# Designing a Nanobody Against a Tox-REase-7 Domain, Round by Round

The target is a Tox-REase-7 domain-containing protein from Actinomycetes, and the binder is a nanobody. Structures and outcomes alike are computed; no experiment stands behind any of them. Residues are numbered sequentially along each chain as shown, not by an antibody scheme.

Target sequence: MAGVRAAGTTGESLAGIVKNTTRIPSASGKAAYRIPDELNSSVLGEVKNVGSLGYSSQIRDFHTYAVTNDLEFVLYVRPSTVFRGQLAQLEKYGGVTRVDVPGL

Starting nanobody: QVKLQESGGGLVQPGGSLRLSCASSVPISSFKFMGWYRQAPGKQRELVAGIGSDGSTSYADSVKGRFTISRDDAKNTVFLQMNSLTTEDTAVYYCNAYYRRGGKIKYYWGQGTQVTVSS

Predicted structure:
Amino acid sequence: MAGVRAAGTTGESLAGIVKNTTRIPSASGKAAYRIPDELNSSVLGEVKNVGSLGYSSQIRDFHTYAVTNDLEFVLYVRPSTVFRGQLAQLEKYGGVTRVDVPGL
Amino acid sequence: QVKLQESGGGLVQPGGSLRLSCASSVPISSFKFMGWYRQAPGKQRELVAGIGSDGSTSYADSVKGRFTISRDDAKNTVFLQMNSLTTEDTAVYYCNAYYRRGGKIKYYWGQGTQVTVSS
């Protein structure tokens, strides 16, 4: 990871990912579309700079897209972030890959 | 090569019960996780129940206490017992499973079975 990390540096920079701008559908209707932070031929990734995280409509939209497109679903989170509910279950069995990013 | 086949859907009155089955062409012990998803008209597909390789289960809040996921490894089948059904449970129900091969995740879907809860 090269470059300067200034105040206000994005989670993408801290996670070492290239920011994605490609939209995916939000069939839930909770948004017009979703833009995952990382999207390439093998990974759908999202940075979540939060203390705890559940299976929200956003996470569900990302997870469902990843499963239907044969992508790894990756969440970049604080080392201290607590996953809850169905998200915790998915992480336990490898349905979502957790990456701890110090400094989030 | 891996095939999942759902059965047991149909028309049922509110308050009724149905049992869905998902038969696998390979041992279900091969999968890390199996789950039931549903997709109502105009809605996205949602995971409603999951069962891990060690038999532990989880449920969406909307079905907790009413739905029970279970597995029978000898029959290569996962079940979803659905009780106290309401019209909001009307959806196509899909079975899904995954494992990792060569470090890569592989997902498998059935074709779905329609559940309709209507008077």

## 1. S to G at position 58

Round 1 changed S to G at position 58, in CDR2 of the starting design, which served as the first reference. By the model, the variant was about as likely to bind, so the reference stayed as it was. S58 had rested against the target's Q89. G58, with no side chain, made only slight contact with Q86 and Q89, and the binder's Y98 lost its hydrogen bond to the backbone of Y93. Evidently neither loss weighed much in the prediction.

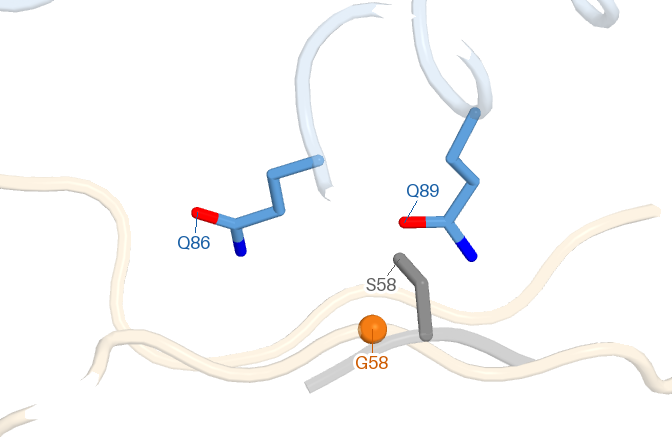
Close-up of S to G at position 58, with the old side chain gray, the new one orange, and the target's Q86 and Q89 blue. Only one of the repeated predictions is pictured each time, with dashes for its possible hydrogen bonds; a bond that most other predictions lack is treated as absent in the text.

## 2. N to D at position 96 and Y to P at position 98

Round 2 made two changes in CDR3: N to D at position 96 and Y to P at position 98. Together they made the design less likely to bind, by the model, and the reference was kept. N96 had only brushed the target's V67. Y98 had done much more, lying against Y93, G94 and G95 while its side chain hydrogen-bonded to the backbone of Y93 and G95. Neither replacement held a steady contact. New contacts from the binder's Y37 and L47 did not make up for this. Proline's small, nonpolar side chain cannot form tyrosine's hydrogen bonds, which may explain part of the drop, but the pair was not tested separately.

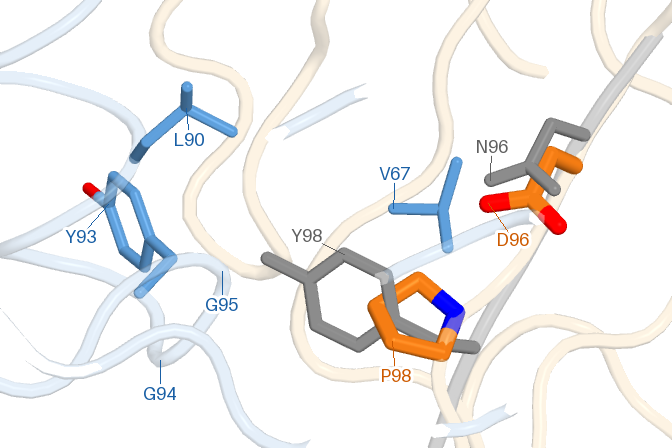
Close-up of Y to P at position 98 and N to D at position 96, with the target's V67, L90, Y93, G94 and G95.

## 3. Y to M at position 107

Round 3 changed Y to M at position 107, near the end of CDR3. The variant was far less likely to bind, by the model, and was not carried forward. In the reference, Y107 sat against the target's V67 and D70, and its side chain hydrogen-bonded to the backbone of L71. The model found no reliable placement for M107, so its new contacts cannot be read. Methionine is nonpolar and flexible; a likely reason for the loss is that it offers neither the aromatic ring nor the hydroxyl group.

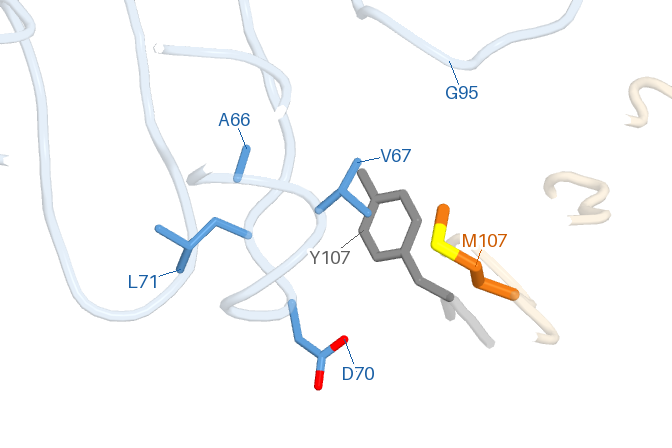
Close-up of Y to M at position 107, with the target's A66, V67, D70, L71 and G95.

## 4. F to M at position 33

Round 4 changed F to M at position 33, in CDR1. This design was more likely to bind, by the model, and became the new reference, so M33 was carried forward. Both side chains touched the same three target residues: Q89, L90 and Y93. Around them, the binder's Q44 gained contact with T64, and L47 with Y55 and Q86, while I105 lost its contact with E72. Methionine is nonpolar like phenylalanine but more flexible, and may simply suit this mostly greasy patch better; the direct contacts do not settle it.

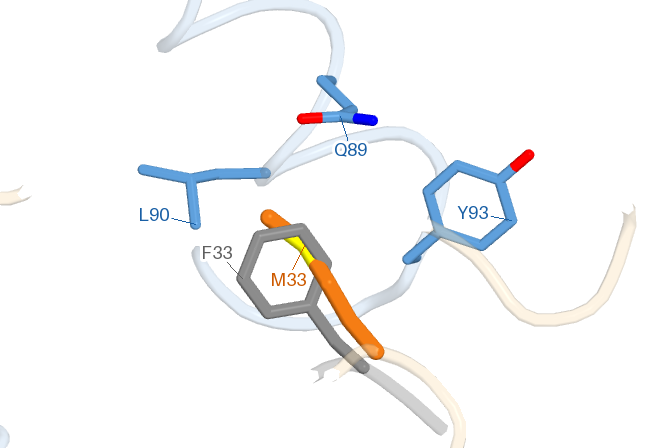
Close-up of F to M at position 33, with the target's Q89, L90 and Y93.

## 5. S to G at position 56

Round 5 changed S to G at position 56, in CDR2. The model again rated the variant more likely to bind, and G56 joined M33 in the reference. S56 had made two hydrogen bonds, one from its own backbone to the target's Q89 and one from its side chain to Y93. G56 kept the first and, lacking a side chain, lost the second. Elsewhere, the binder's W109 gained contact with T68 and Q44 lost T64. The side-chain bond was apparently dispensable, though the contacts do not show why the design improved.

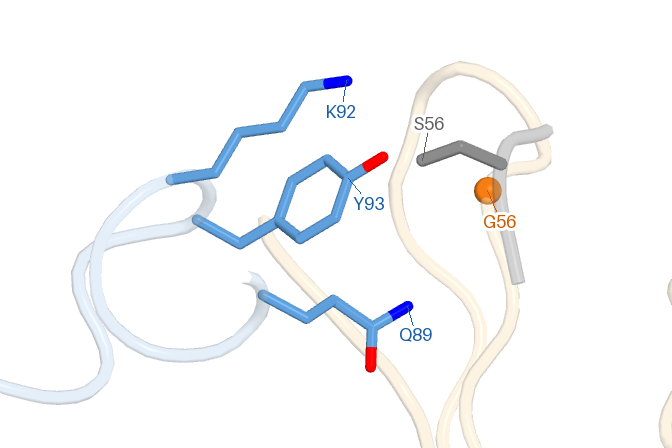
Close-up of S to G at position 56, with the target's Q89, K92 and Y93.

## 6. Y to M at position 98

Round 6 changed Y to M at position 98, in CDR3. The variant came out about as likely to bind, by the model, and the reference did not change. M98 still lay against the target's Y93, G94 and G95, but the side-chain hydrogen bonds to the backbone of Y93 and G95 were gone. Nearby, the binder's Y107 exchanged its side-chain bond to the backbone of L71 for a bond from its own backbone to D70. Retained contact with the same three residues may have offset the lost polar bonds.

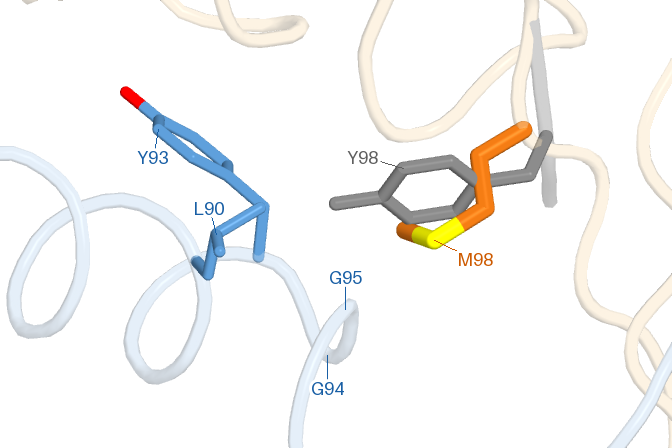
Close-up of Y to M at position 98, with the target's L90, Y93, G94 and G95.

## 7. I to V at position 105

Round 7 changed I to V at position 105, in CDR3. By the model, this design was less likely to bind, and I105 stayed in the reference. Isoleucine and valine are both nonpolar, and valine is one carbon smaller. Each rested against the target's E72, with no other change in contacts recorded. The contacts therefore do not explain the drop.

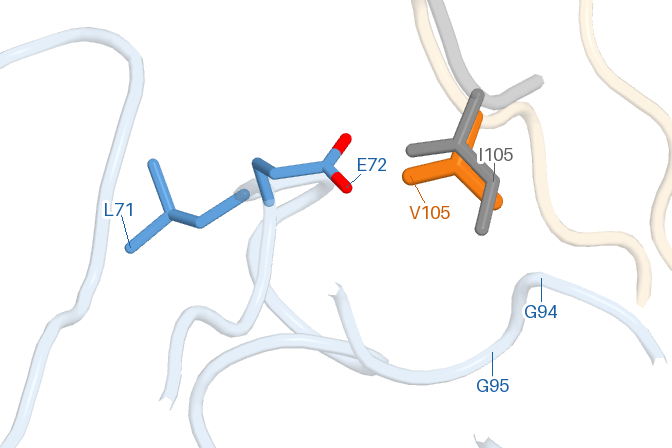
Close-up of I to V at position 105, with the target's L71, E72, G94 and G95.

## 8. M to L at position 33

Round 8 changed M to L at position 33, the CDR1 position altered in round 4. The result was far less likely to bind, by the model, and M33 was kept. Both side chains touched the target's Y93. The recorded losses lay elsewhere: the binder's Y98 no longer met Y93, and W109 no longer met T68. Leucine is as nonpolar as methionine but branched and less flexible, so shape may matter here as well as greasiness. The contacts alone do not account for so large a fall.

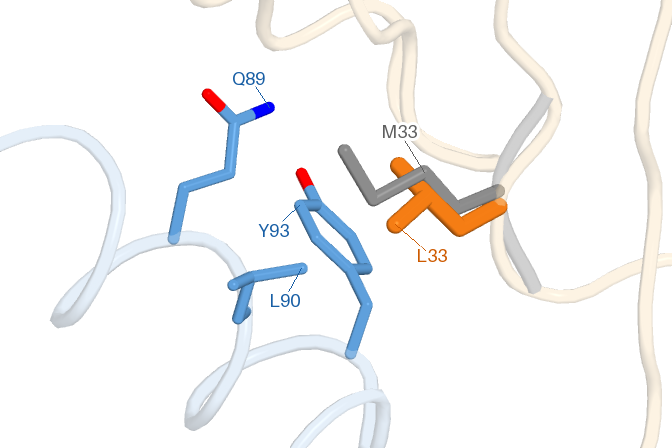
Close-up of M to L at position 33, with the target's Q89, L90 and Y93.

## 9. R to H at position 100

Round 9 changed R to H at position 100, in CDR3. The model judged it about as likely to bind, and the reference kept R100. The arginine had formed a salt bridge with the target's E72 and hydrogen bonds to T97 and the backbone of G94. H100 kept only the bond to the backbone of G94, and also rested against that residue. A polar side chain that still reaches G94 may be enough to hold the prediction steady.

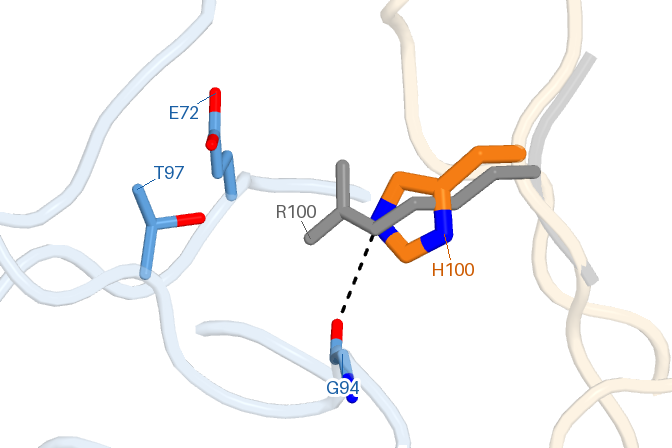
Close-up of R to H at position 100, with the target's E72, G94 and T97.

## 10. G to T at position 50 and Y to D at position 107

Round 10 made two changes: G to T at position 50, in CDR2, and Y to D at position 107, in CDR3. The pair was far less likely to bind, by the model, and neither change was carried forward. G50 had made only slight contact with the target's Q89, whereas Y107 touched V67 and D70 and bonded through its side chain to the backbone of L71. Neither new residue could be placed reliably. Aspartate would bring a negative charge towards the target's own D70, a plausible source of trouble, but this round cannot divide the blame.

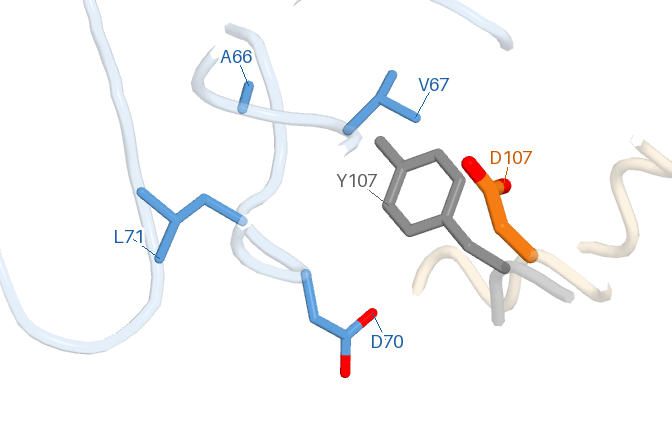
Close-up of Y to D at position 107, with the target's A66, V67, D70 and L71.

## 11. R to P at position 100

Round 11 changed R to P at position 100, the CDR3 position seen in round 9. This left the design far less likely to bind, by the model, and R100 remained. The salt bridge with the target's E72 and the hydrogen bonds to T97 and the backbone of G94 all disappeared, and P100 made no steady contact of its own. The binder's Y98, Y107 and W109 each lost a contact too. Proline's side chain has neither charge nor hydrogen-bonding groups, which fits the contrast with histidine.

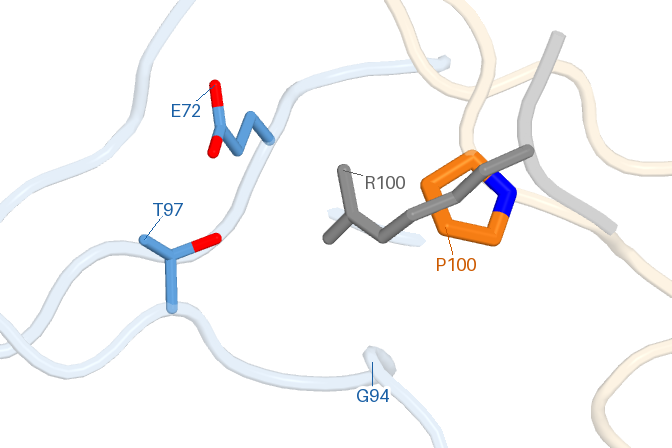
Close-up of R to P at position 100, with the target's E72, G94 and T97.

## 12. Y to M at position 98 and I to V at position 105

Round 12 combined two CDR3 changes already tried singly: Y to M at position 98 and I to V at position 105. Together they were more likely to bind, by the model, and both entered the reference alongside M33 and G56. M98 rested against the target's G94 and G95, while V105 only grazed D70, L71 and E72. The binder's R100 gained contact with G94 but lost its bond to T97. Y107 gave up its side-chain bond to the backbone of L71 for one from its own backbone to D70, and G56 gained a backbone bond to Y93. Alone, the first change had been neutral and the second harmful, so the gain seems to belong to the combination.

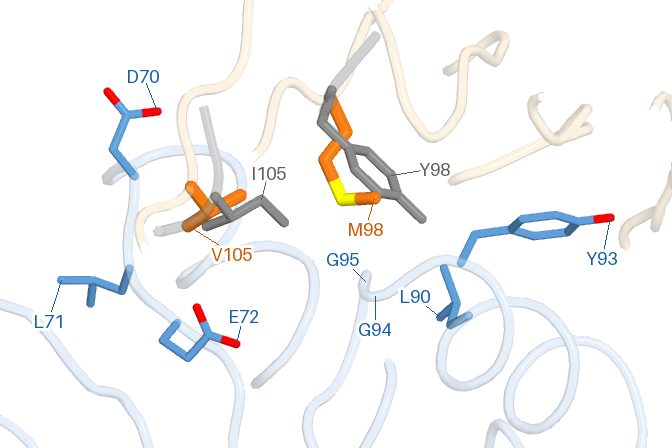
Close-up of Y to M at position 98 and I to V at position 105, with the target's D70, L71, E72, L90, Y93, G94 and G95.

## 13. Y to Q at position 107

Round 13 changed Y to Q at position 107. By the model, the variant was far less likely to bind, and Y107 stayed. Q107 still touched the target's V67 but lost the backbone hydrogen bond to D70, and the binder's R100 lost its contact with G94. Glutamine is polar but not aromatic. With methionine also failing here, the predictions suggest that the aromatic ring matters.

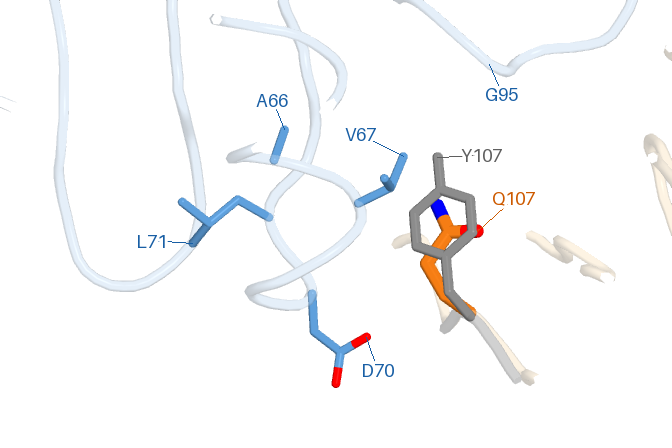
Close-up of Y to Q at position 107, with the target's A66, V67, D70, L71 and G95.

## 14. G to S at position 56

Round 14 changed G to S at position 56, reversing the change of round 5 in the newer reference. The outcome was a design far less likely to bind, by the model, so G56 was retained. G56 had bonded through its backbone to the target's Y93. S56 instead bonded through its backbone to Q89 and through its side chain to Y93, while the binder's R100 lost contact with G94. An extra hydrogen bond did not help, perhaps because even a small side chain is unwelcome here.

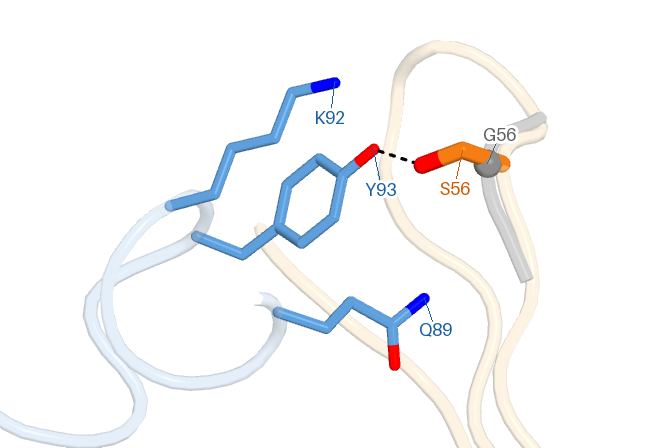
Close-up of G to S at position 56, with the target's Q89, K92 and Y93.

## 15. I to M at position 51

Round 15 changed I to M at position 51, in CDR2. The model put this variant far less likely to bind, and I51 was kept. Neither residue made steady contact with the target, so any effect was indirect. The binder's D54 lost its salt bridge with K92 and its hydrogen bond to Y93, and M33 lost Y93. Contacts gained by L47, K104 and V105 did not compensate. The loss of a charge pair is a likely part of the reason.

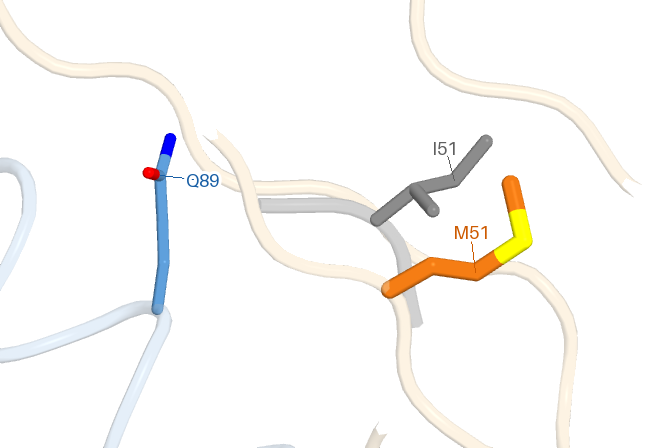
Close-up of I to M at position 51, with the target's Q89.

## 16. G to F at position 52

Round 16 changed G to F at position 52, also in CDR2. It was less likely to bind, by the model, and the reference stood. G52 had hardly touched the target's Y93, whereas the large aromatic F52 lay against L90, Y93 and G95. Yet M33 lost Y93, and two salt bridges vanished: the binder's E46 with R60, and D54 with K92. The new nonpolar contact probably did not repay those losses.

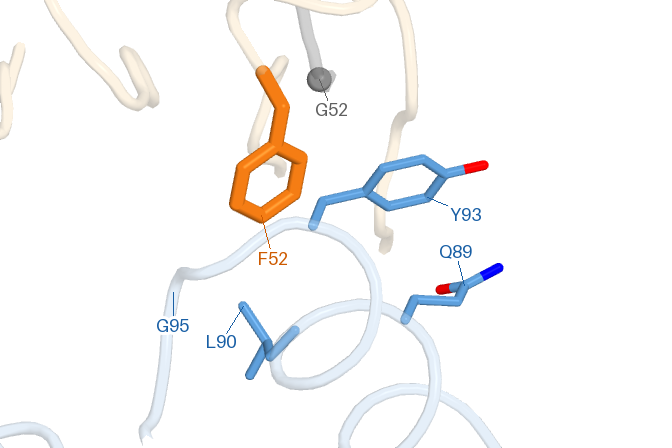
Close-up of G to F at position 52, with the target's Q89, L90, Y93 and G95.

## The best design

The best design overall was the reference set in round 12. It carries F to M at position 33, S to G at position 56, Y to M at position 98 and I to V at position 105. By the model, it is far more likely to bind than the starting nanobody.

Final nanobody: QVKLQESGGGLVQPGGSLRLSCASSVPISSFKMMGWYRQAPGKQRELVAGIGSDGGTSYADSVKGRFTISRDDAKNTVFLQMNSLTTEDTAVYYCNAMYRRGGKVKYYWGQGTQVTVSS

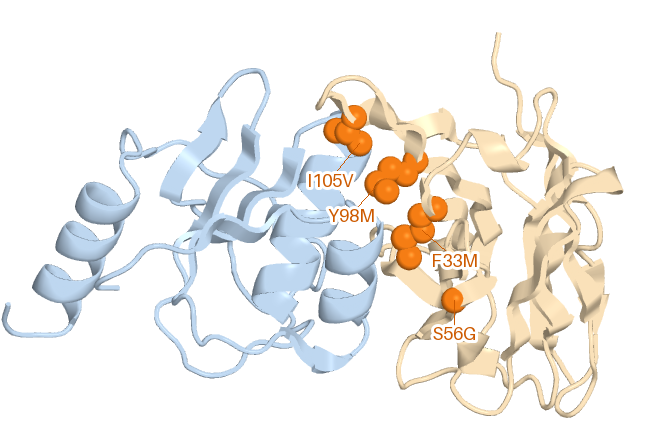
The whole final complex, with the target pale blue, the binder pale orange, and the side chains that differ from the start shown as orange spheres.

## What this target wants from a binder

The predictions favor a nonpolar, flexible side chain at position 33, facing the target's L90 and Y93: methionine did better than phenylalanine, and leucine did much worse. At position 107, they favor keeping tyrosine beside V67 and D70. Methionine and glutamine both failed there, as did aspartate when paired with another change.

Position 100 should carry a polar side chain able to reach G94. Arginine also pairs with the acidic E72, histidine was tolerated, and proline was not. Position 98 accepts methionine against G94 and G95; proline there fared poorly, though only alongside a second change. Valine at position 105 helped only together with methionine at 98, so those two are best treated as a unit.

In CDR2, glycine is favored at position 56 and should not be swapped for serine. Position 58 is more forgiving. Bulk at position 52 and methionine at position 51 are best avoided, since both came with the loss of the salt bridge between the binder's D54 and the target's K92. That pair, along with E46 to R60 and K106 to D70, matches opposite charges across the interface. None of those three binder residues was varied directly, so keeping them is a sensible expectation rather than a tested rule.